Shaping a nanobody against a relaxase domain

An isoleucine near the very start of the target chain lies in a β-strand, its backbone open to hydrogen bonding. The target is a relaxase/mobilization nuclease domain-containing protein from Prolixibacteraceae, possibly just one domain of it, and the binder is a nanobody. Every structure and outcome here comes from computation, with nothing measured by experiment.

The target: MVIVIHQATHTENALSYNEKKVKEGKAVFFHSRNTLSVNPFMYDEKHRLKNLLNIEKANTRVKNKCLHISFNPSVDDYRKLGDTTIRHEIDRMMEHMGYGNQPYFVYKHQDLERVHFHVVSTRIDRQTGRKIKDNYEKQKMQKFVQELEQKYDLLNQQT

The starting nanobody: EVQLQASGGGLVQAGGSLRLSCAASGSINRIYGMAWYRQSPGKERELVAKSTFGRAEYADSVKGRFTISNDAAKNTVDLQMNSLKPEDTAVYYCNADVDRLGVVISGEDDVWGQGTQVTVSS

Structure prediction before any mutation:
């Protein structure tokens, strides 16, 4: 299991990357939480982007507002977990990292044998307009990965 | 640790080909993805090609001319450069993103090889 936190600076670019992959048939809409509409995938990319940008406009000082995470199970880990478990564990990851109340979109990329999942959200708290603290972000995510691998008896890739 | 050694640079005429190779050693099981960058004098280092989980991505300036490939058995990532132009003249660097306890912070958890010079004459 490898989780990547991307150094993305523009939320529209992170969302557009994933939306393009869907249009090309290389990804599918997989999951969403805390969105403006009940079914945001019935709408267009502009509507989905508005979920994030409406929050971000409340903060004029923070430069890096984008939250872009990829969730990368091995082929064997994906066989053990499956889509339903992965959907649940992505929600648990977002809660663990402090983004549980944020709107987010999840895209399943499946144009290669190894599937992977992209989460696009915002670091700006939708209630306060302040940046959600990312102190110890790497260490918090490492703890989540450790717990996830232990919970499902996944292959440990660290030594 | 992960260590990278780039090779295969040299002088070639425009329209020619070169193959760069990047050999990885050490804790290679922790490599998440590998990339080639280049830097011309007085310019910033730029991404040329990136391979992550078998997915290849290319800079627009090299699409259709360059091919990134990796061989897990040899622990190498190669850059096949065809139809070379004088504008491709640069020092080429290989780079690896290395996971630490299953987490990668993109652009922070990487290692660099030493550069190899590519010179394309007209």

Numbering runs sequentially along each chain, with no antibody scheme. At the start, the binder's CDR3 loop lies alongside the target's strand, with Gly102, Val104 and Ser106 bonding backbone to backbone with target Ile3 and Ile5. Each trial changes binder residues in the current lead, the best design so far, and is judged against it.

1. Would you expect Tyr32 to Phe and Arg55 to Tyr to destabilise the complex? Tyr32, in CDR1, touches target Val2, Val4 and Asn72. Arg55, in CDR2, touches target Leu112 and forms a salt bridge with target Asp111, but sits near the positive target Lys21. No, the complex is predicted to be more stable, and this becomes the current lead. The pose shifts: Phe32 adds target Arg114, while Tyr55 meets target Asn13, Ala14, Tyr17 and His68, with a backbone hydrogen bond to Tyr17. Relief of charge repulsion may help, though neither change is tested alone.

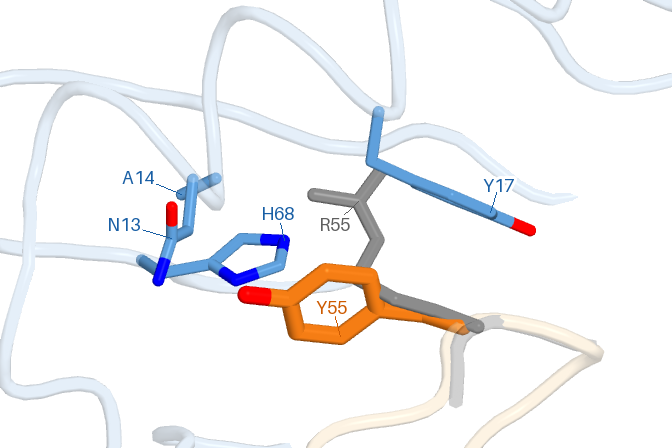
Arg55 to Tyr beside target Asn13, Ala14, Tyr17 and His68, with the old binder laid onto the new pose, the old side chain gray, the new one orange and target residues blue. In every panel, a dashed line is a polar contact in that particular model; the text goes by what most predictions agree on, which may be fewer bonds.

2. Is the nanobody a worse binder after Phe32 to Trp, Asp99 to Val and Ser106 to Glu? Phe32 covers target Val2, Val4, Asn72 and Arg114. In CDR3, Asp99 now touches target Val2, and Ser106 touches target His6. No, it is predicted to bind better, and all three changes carry forward. Trp32 and Val99 keep the same partners. Glu106 retains the backbone bond, reaches target Val4 and Gln7, and hydrogen-bonds to target His6 and the Gln7 backbone. Its longer polar side chain plausibly helps, as may replacing a charge beside the nonpolar Val2.

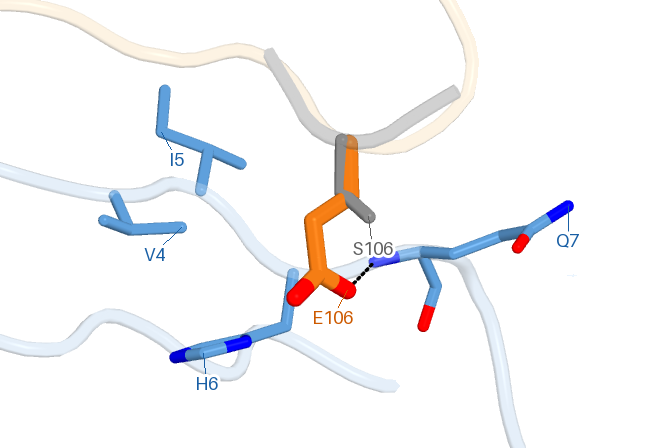
Ser106 to Glu, with target Val4, Ile5, His6 and Gln7.

3. What is the verdict on Gly54 to Gln, Gly102 to Pro and Ile105 to Leu? Gly54, in CDR2, has no lasting contact, Gly102 bonds to target Ile3, and Ile105 rests against target Ile5 and Lys138. The prediction is strongly detrimental. No reliable pose emerges, so there are no new contacts to read. Proline restricts the backbone and lacks an amide hydrogen, which could upset strand pairing, but the other changes may contribute.

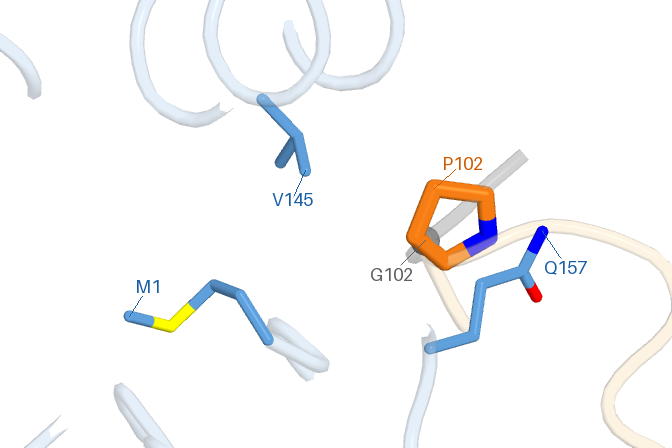
Gly102 to Pro, with target Met1, Val145 and Gln157.

4. Does binding go down after Gly54 to Leu, Leu101 to Ile and Asp109 to Gly? Gly54 is free of the target, while in CDR3 Leu101 touches target Gln142 and Asp109 forms a salt bridge with target Lys138. Yes, predicted binding goes down. Leu54 reaches target Leu112 and His116, and Ile101 adds target Gln146, but Gly109 touches nothing. Losing the salt bridge may outweigh the added contact.

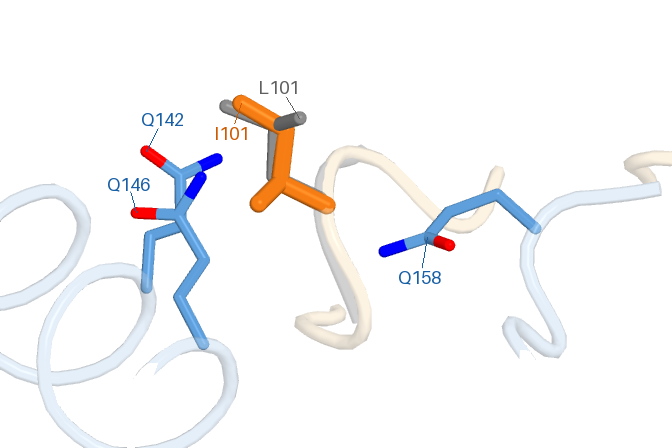
Leu101 to Ile, with target Gln142, Gln146 and Gln158.

5. Would Arg100 to Tyr and Gly102 to Leu hurt the binder's grip? Arg100, in CDR3, makes a backbone hydrogen bond to target Gln142 but sits near the like-charged target Lys138, and Gly102 pairs with target Ile3. Yes, they are expected to weaken it. Both bonds survive, the repulsion goes, and Leu102 reaches target Val145, Glu149 and Asn156. These contacts do not explain the loss; perhaps the loop needs glycine's backbone freedom.

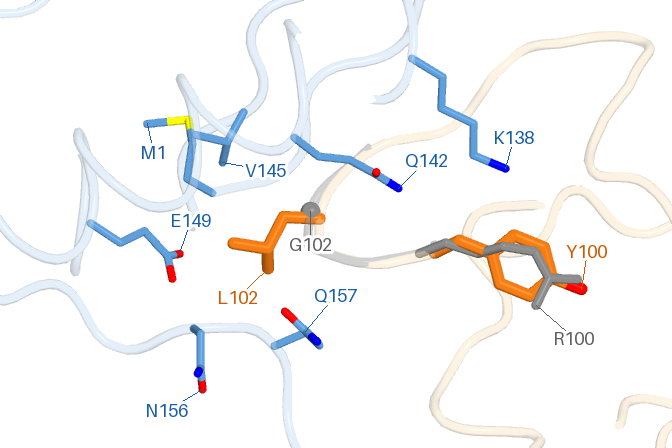
Gly102 to Leu and Arg100 to Tyr, with target Met1, Lys138, Gln142, Val145, Glu149, Asn156 and Gln157.

6. Should Asn29 to Thr, Leu101 to Phe and Gly102 to Tyr destabilise the complex? Asn29, in CDR1, hydrogen-bonds to the backbone of target Gln158, Leu101 touches target Gln142, and Gly102 pairs with target Ile3. Yes, the modelled complex is less stable. Thr29 loses its contact, although Phe101 adds a backbone bond to Gln142. Tyr102 keeps its pairing, meets target Val145 and Gln146, and hydrogen-bonds to target Glu149. The lost bond or strain in the bulkier loop could be responsible.

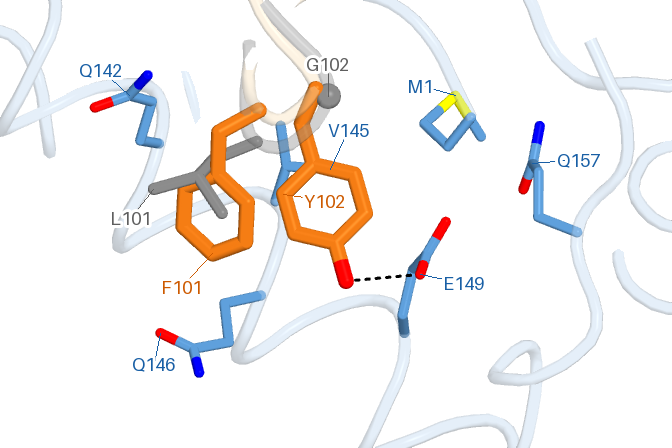
Gly102 to Tyr and Leu101 to Phe, with target Met1, Gln142, Val145, Gln146, Glu149 and Gln157.

7. Do Trp32 to Tyr, Phe53 to Asn and Glu106 to Ser make a worse binder? Trp32 spans target Val2, Val4, Asn72 and Arg114, Phe53 in CDR2 leans on that arginine, and Glu106 hydrogen-bonds to target His6 and Gln7. Yes, it is predicted to bind worse. Tyr32 gains a hydrogen bond to Asn72 but loses Arg114, and Asn53 bonds to both. Ser106 keeps only its backbone bond and contact with His6. The new polar bonds apparently cannot replace what tryptophan and glutamate supply.

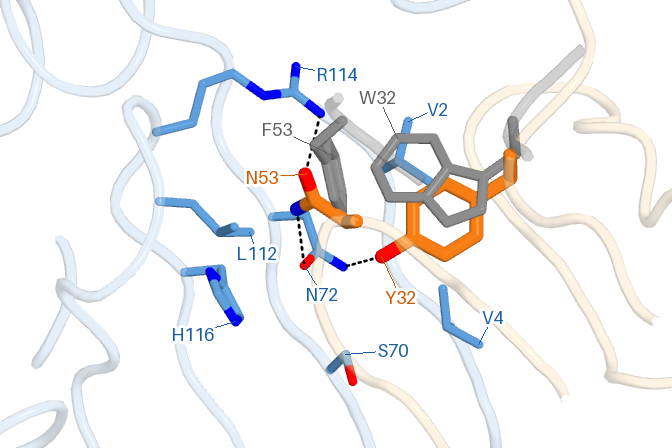
Trp32 to Tyr and Phe53 to Asn, with target Val2, Val4, Ser70, Asn72, Leu112, Arg114 and His116.

8. And the verdict on Trp32 to Tyr and Glu106 to Ser together with Phe53 to Arg? Again Trp32 and Phe53 start against target Arg114, and Glu106 against target His6 and Gln7. Detrimental, by prediction. Tyr32 and Ser106 behave as before, and Arg53 brings a positive charge near Arg114. Repulsion may add to the cost, but the shared outcome points toward the two reversions, without separating them.

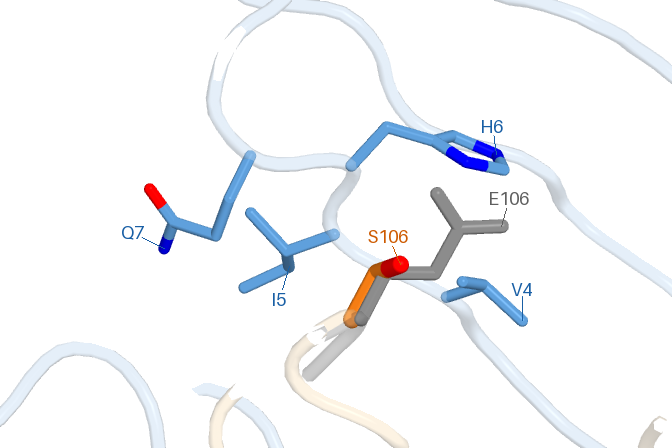
Glu106 to Ser, with target Val4, Ile5, His6 and Gln7.

9. Does binding fall with Arg30 to Thr, Gly102 to Arg and Asp109 to Gly? Arg30, in CDR1, has no regular partner, Gly102 pairs with target Ile3, and Asp109 bridges to target Lys138. Yes, predicted binding falls sharply, and the binder cannot be placed with confidence. Disturbing the strand pairing while removing the salt bridge is a plausible cause.

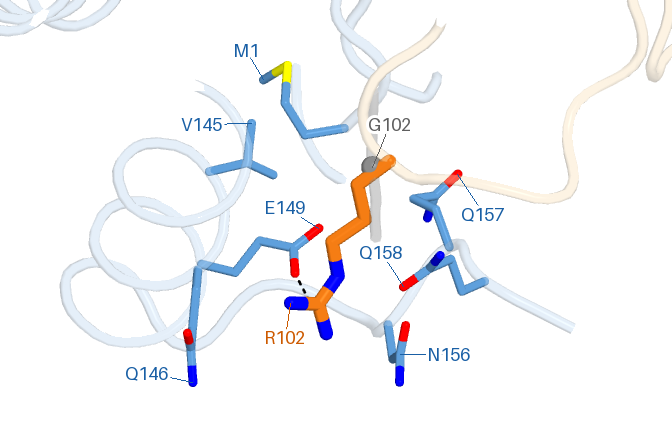
Gly102 to Arg, with target Met1, Val145, Gln146, Glu149, Asn156, Gln157 and Gln158.

10. Would Arg30 to Glu, Phe53 to Tyr and Gly102 to Val loosen the grip? Arg30 stays clear of the target, Phe53 touches target Arg114, and Gly102 bonds to target Ile3. Yes, the computed grip is far weaker, with no dependable pose. Valine branches right beside the backbone and may prevent a conformation that glycine allows, though the charge reversal could also matter.

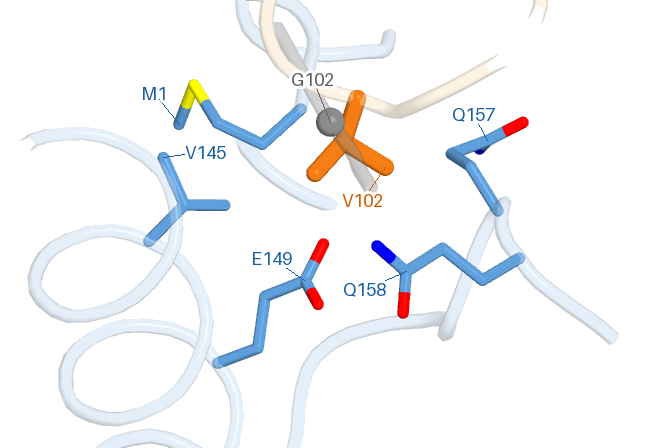
Gly102 to Val, with target Met1, Val145, Glu149, Gln157 and Gln158.

11. Would you expect Phe53 to Gly and Val104 to Thr to destabilise the complex? Phe53 touches target Arg114, while Val104 touches target Val4 and pairs with target Ile3 and Ile5. No, predicted stability stays about the same, and the current lead is kept. Gly53 loses its contact, whereas Thr104, shaped much like valine, keeps them all. The ring at 53 seems to contribute little.

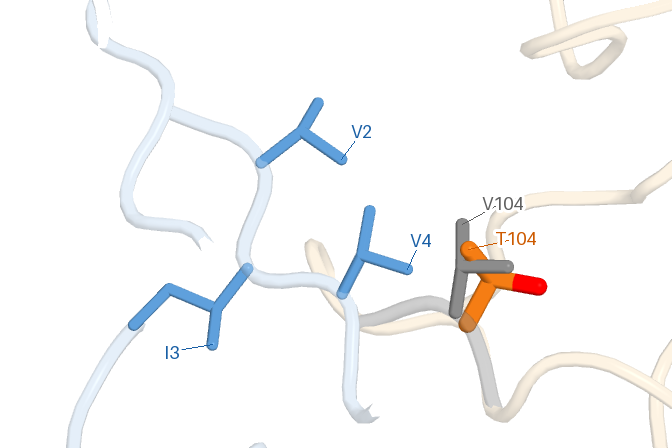
Val104 to Thr, with target Val2, Ile3 and Val4.

12. Is it a worse binder after Leu101 to Ile and Val104 to Thr? Leu101 rests on target Gln142, and Val104 runs along target Ile3, Val4 and Ile5. Yes, it is predicted to bind far worse, and no trustworthy pose is found. Thr104 is tolerated in trial 11, so suspicion falls on the branched Ile101 or on the combination. Ile101 still permits a pose in trial 4, which leaves the size of this loss unexplained.

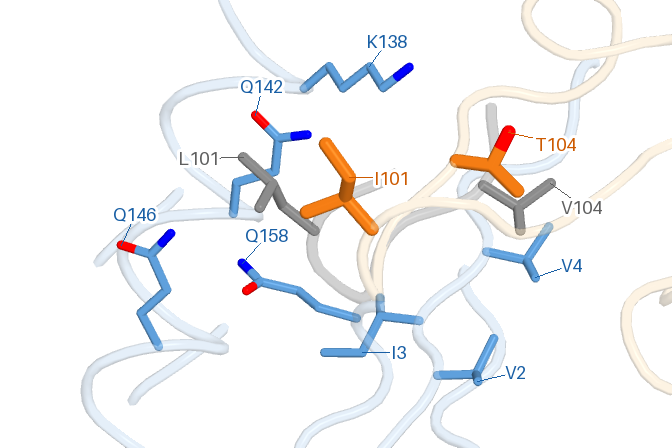
Val104 to Thr and Leu101 to Ile, with target Val2, Ile3, Val4, Lys138, Gln142, Gln146 and Gln158.

13. What verdict would you give Phe53 to Asn and Gly102 to Thr? Phe53 meets target Arg114, and Gly102 pairs with target Ile3. The prediction is severely detrimental, and the pose is too uncertain to read. Asn53 allows a pose in trial 7, making Thr102 the likelier cause. Small and large replacements for this glycine alike have accompanied losses.

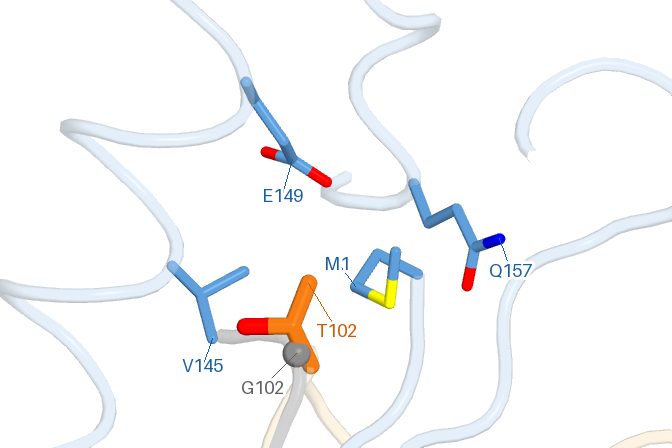
Gly102 to Thr, with target Met1, Val145, Glu149 and Gln157.

14. Does binding go down after Gly33 to Ser, Leu101 to Gly and Val104 to Ile? Gly33, in CDR1, makes no lasting contact, Leu101 touches target Gln142, and Val104 touches target Val4 while pairing with the strand. No, predicted binding goes up, and this becomes the current lead. Ser33 stays off the target, and Gly101 only grazes target Gln142 and Val145. Ile104 keeps the backbone bonds and adds target Val2. A freer loop and fuller nonpolar contact may both help.

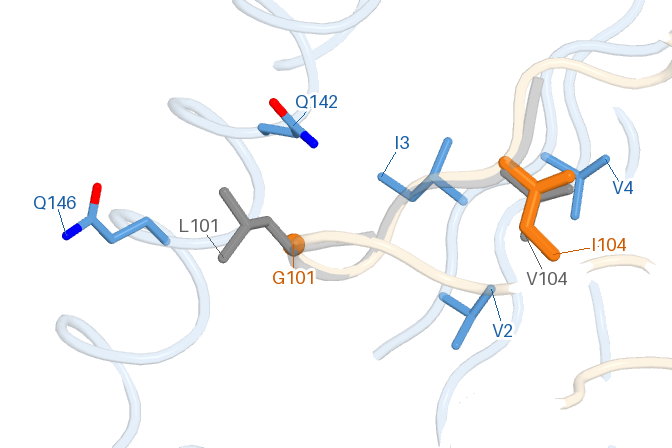
Val104 to Ile and Leu101 to Gly, with target Val2, Ile3, Val4, Gln142 and Gln146.

15. Would Ile28 to Thr, Arg30 to Asn and Phe53 to Gly hurt the grip? Ile28 and Arg30, in CDR1, have no steady partners, and Phe53 now only brushes target Arg114. No, predicted binding holds steady, and the changes are not kept. Asn30 just reaches target Thr159, while Thr28 and Gly53 touch nothing. These positions probably carry little of the interface.

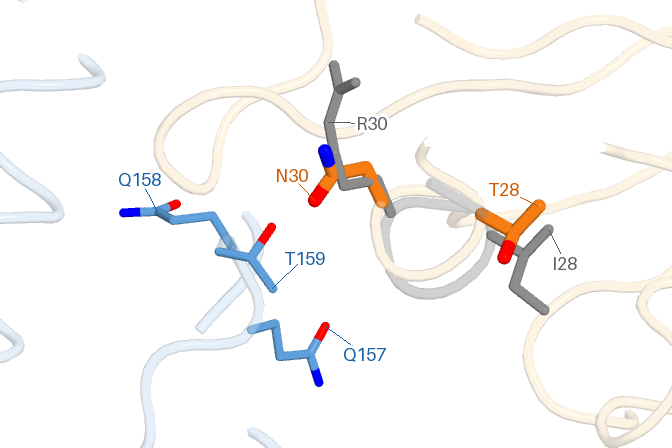
Arg30 to Asn and Ile28 to Thr, with target Gln157, Gln158 and Thr159.

16. Should Ile28 to Thr, Phe53 to Gly and Glu57 to Thr destabilise the complex? Ile28 and Glu57, the latter in CDR2, lie off the interface, and Phe53 brushes target Arg114. No, computed stability is about the same, and the current lead stays. None of the new residues holds a contact, which again suggests they are peripheral.

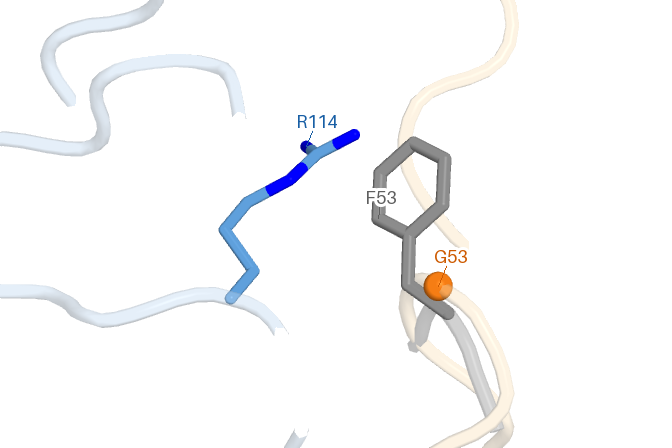
Phe53 to Gly, with target Arg114.

17. Do Val99 to Leu, Gly101 to Leu and Asp109 to Glu make a worse binder? Val99 touches target Val2, Gly101 grazes target Gln142 and Val145, and Asp109 both rests against target Lys138 and forms a salt bridge with it. Yes, it is predicted to bind far worse. Leu99 keeps Val2 and Leu101 meets Gln142, but Glu109 retains only the salt bridge, and binder Ile104 loses Val2. Larger side chains may crowd the loop, though these modest contact changes hardly explain so large a drop.

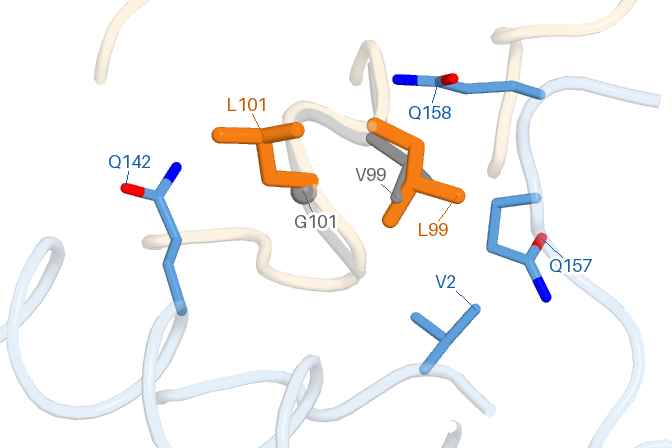
Gly101 to Leu and Val99 to Leu, with target Val2, Gln142, Gln157 and Gln158.

The best design overall comes from trial 14 and is predicted to bind far better than the start, with moderate confidence in its interface. It carries Trp32, Ser33, Tyr55, Val99, Gly101, Ile104 and Glu106.

Its sequence: EVQLQASGGGLVQAGGSLRLSCAASGSINRIWSMAWYRQSPGKERELVAKSTFGYAEYADSVKGRFTISNDAAKNTVDLQMNSLKPEDTAVYYCNADVVRGGVIIEGEDDVWGQGTQVTVSS

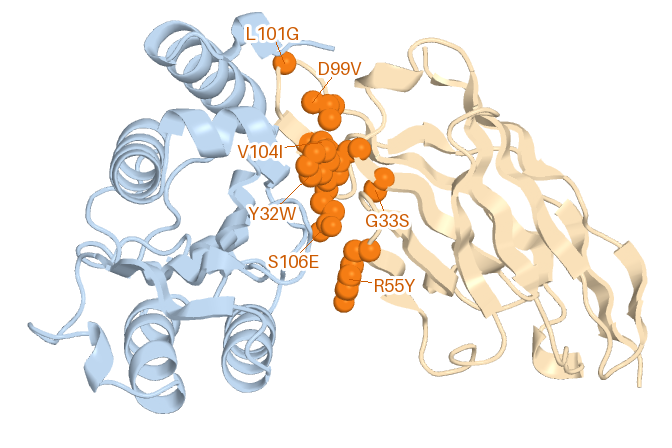
The whole final complex, with the target pale blue, the binder pale orange and side chains that differ from the start as orange spheres.

So what does this target want? The predictions favor a CDR3 that pairs with its first strand, through the backbones of binder Gly102, Ile104 and Glu106 against target Ile3 and Ile5. They favor nonpolar cover for target Val2 from Trp32, Val99 and Ile104, with the tryptophan also reaching target Asn72 and Arg114. Binder Val103 and Ile105 supply nonpolar contact with the target helix bearing Lys138, Met141 and Gln142. On the polar side, they favor glutamate at 106 for target His6 and Gln7, and aspartate at 109 for target Lys138. Tyr55, an uncharged aromatic, ends up against target Leu112, while binder positions 28, 53 and 57 appear to matter little.

The predictions argue against replacing Gly102, putting bulk at 101, or removing or lengthening Asp109, even when new contacts appear. Since every trial combines changes, these preferences are inferences from the overall pattern.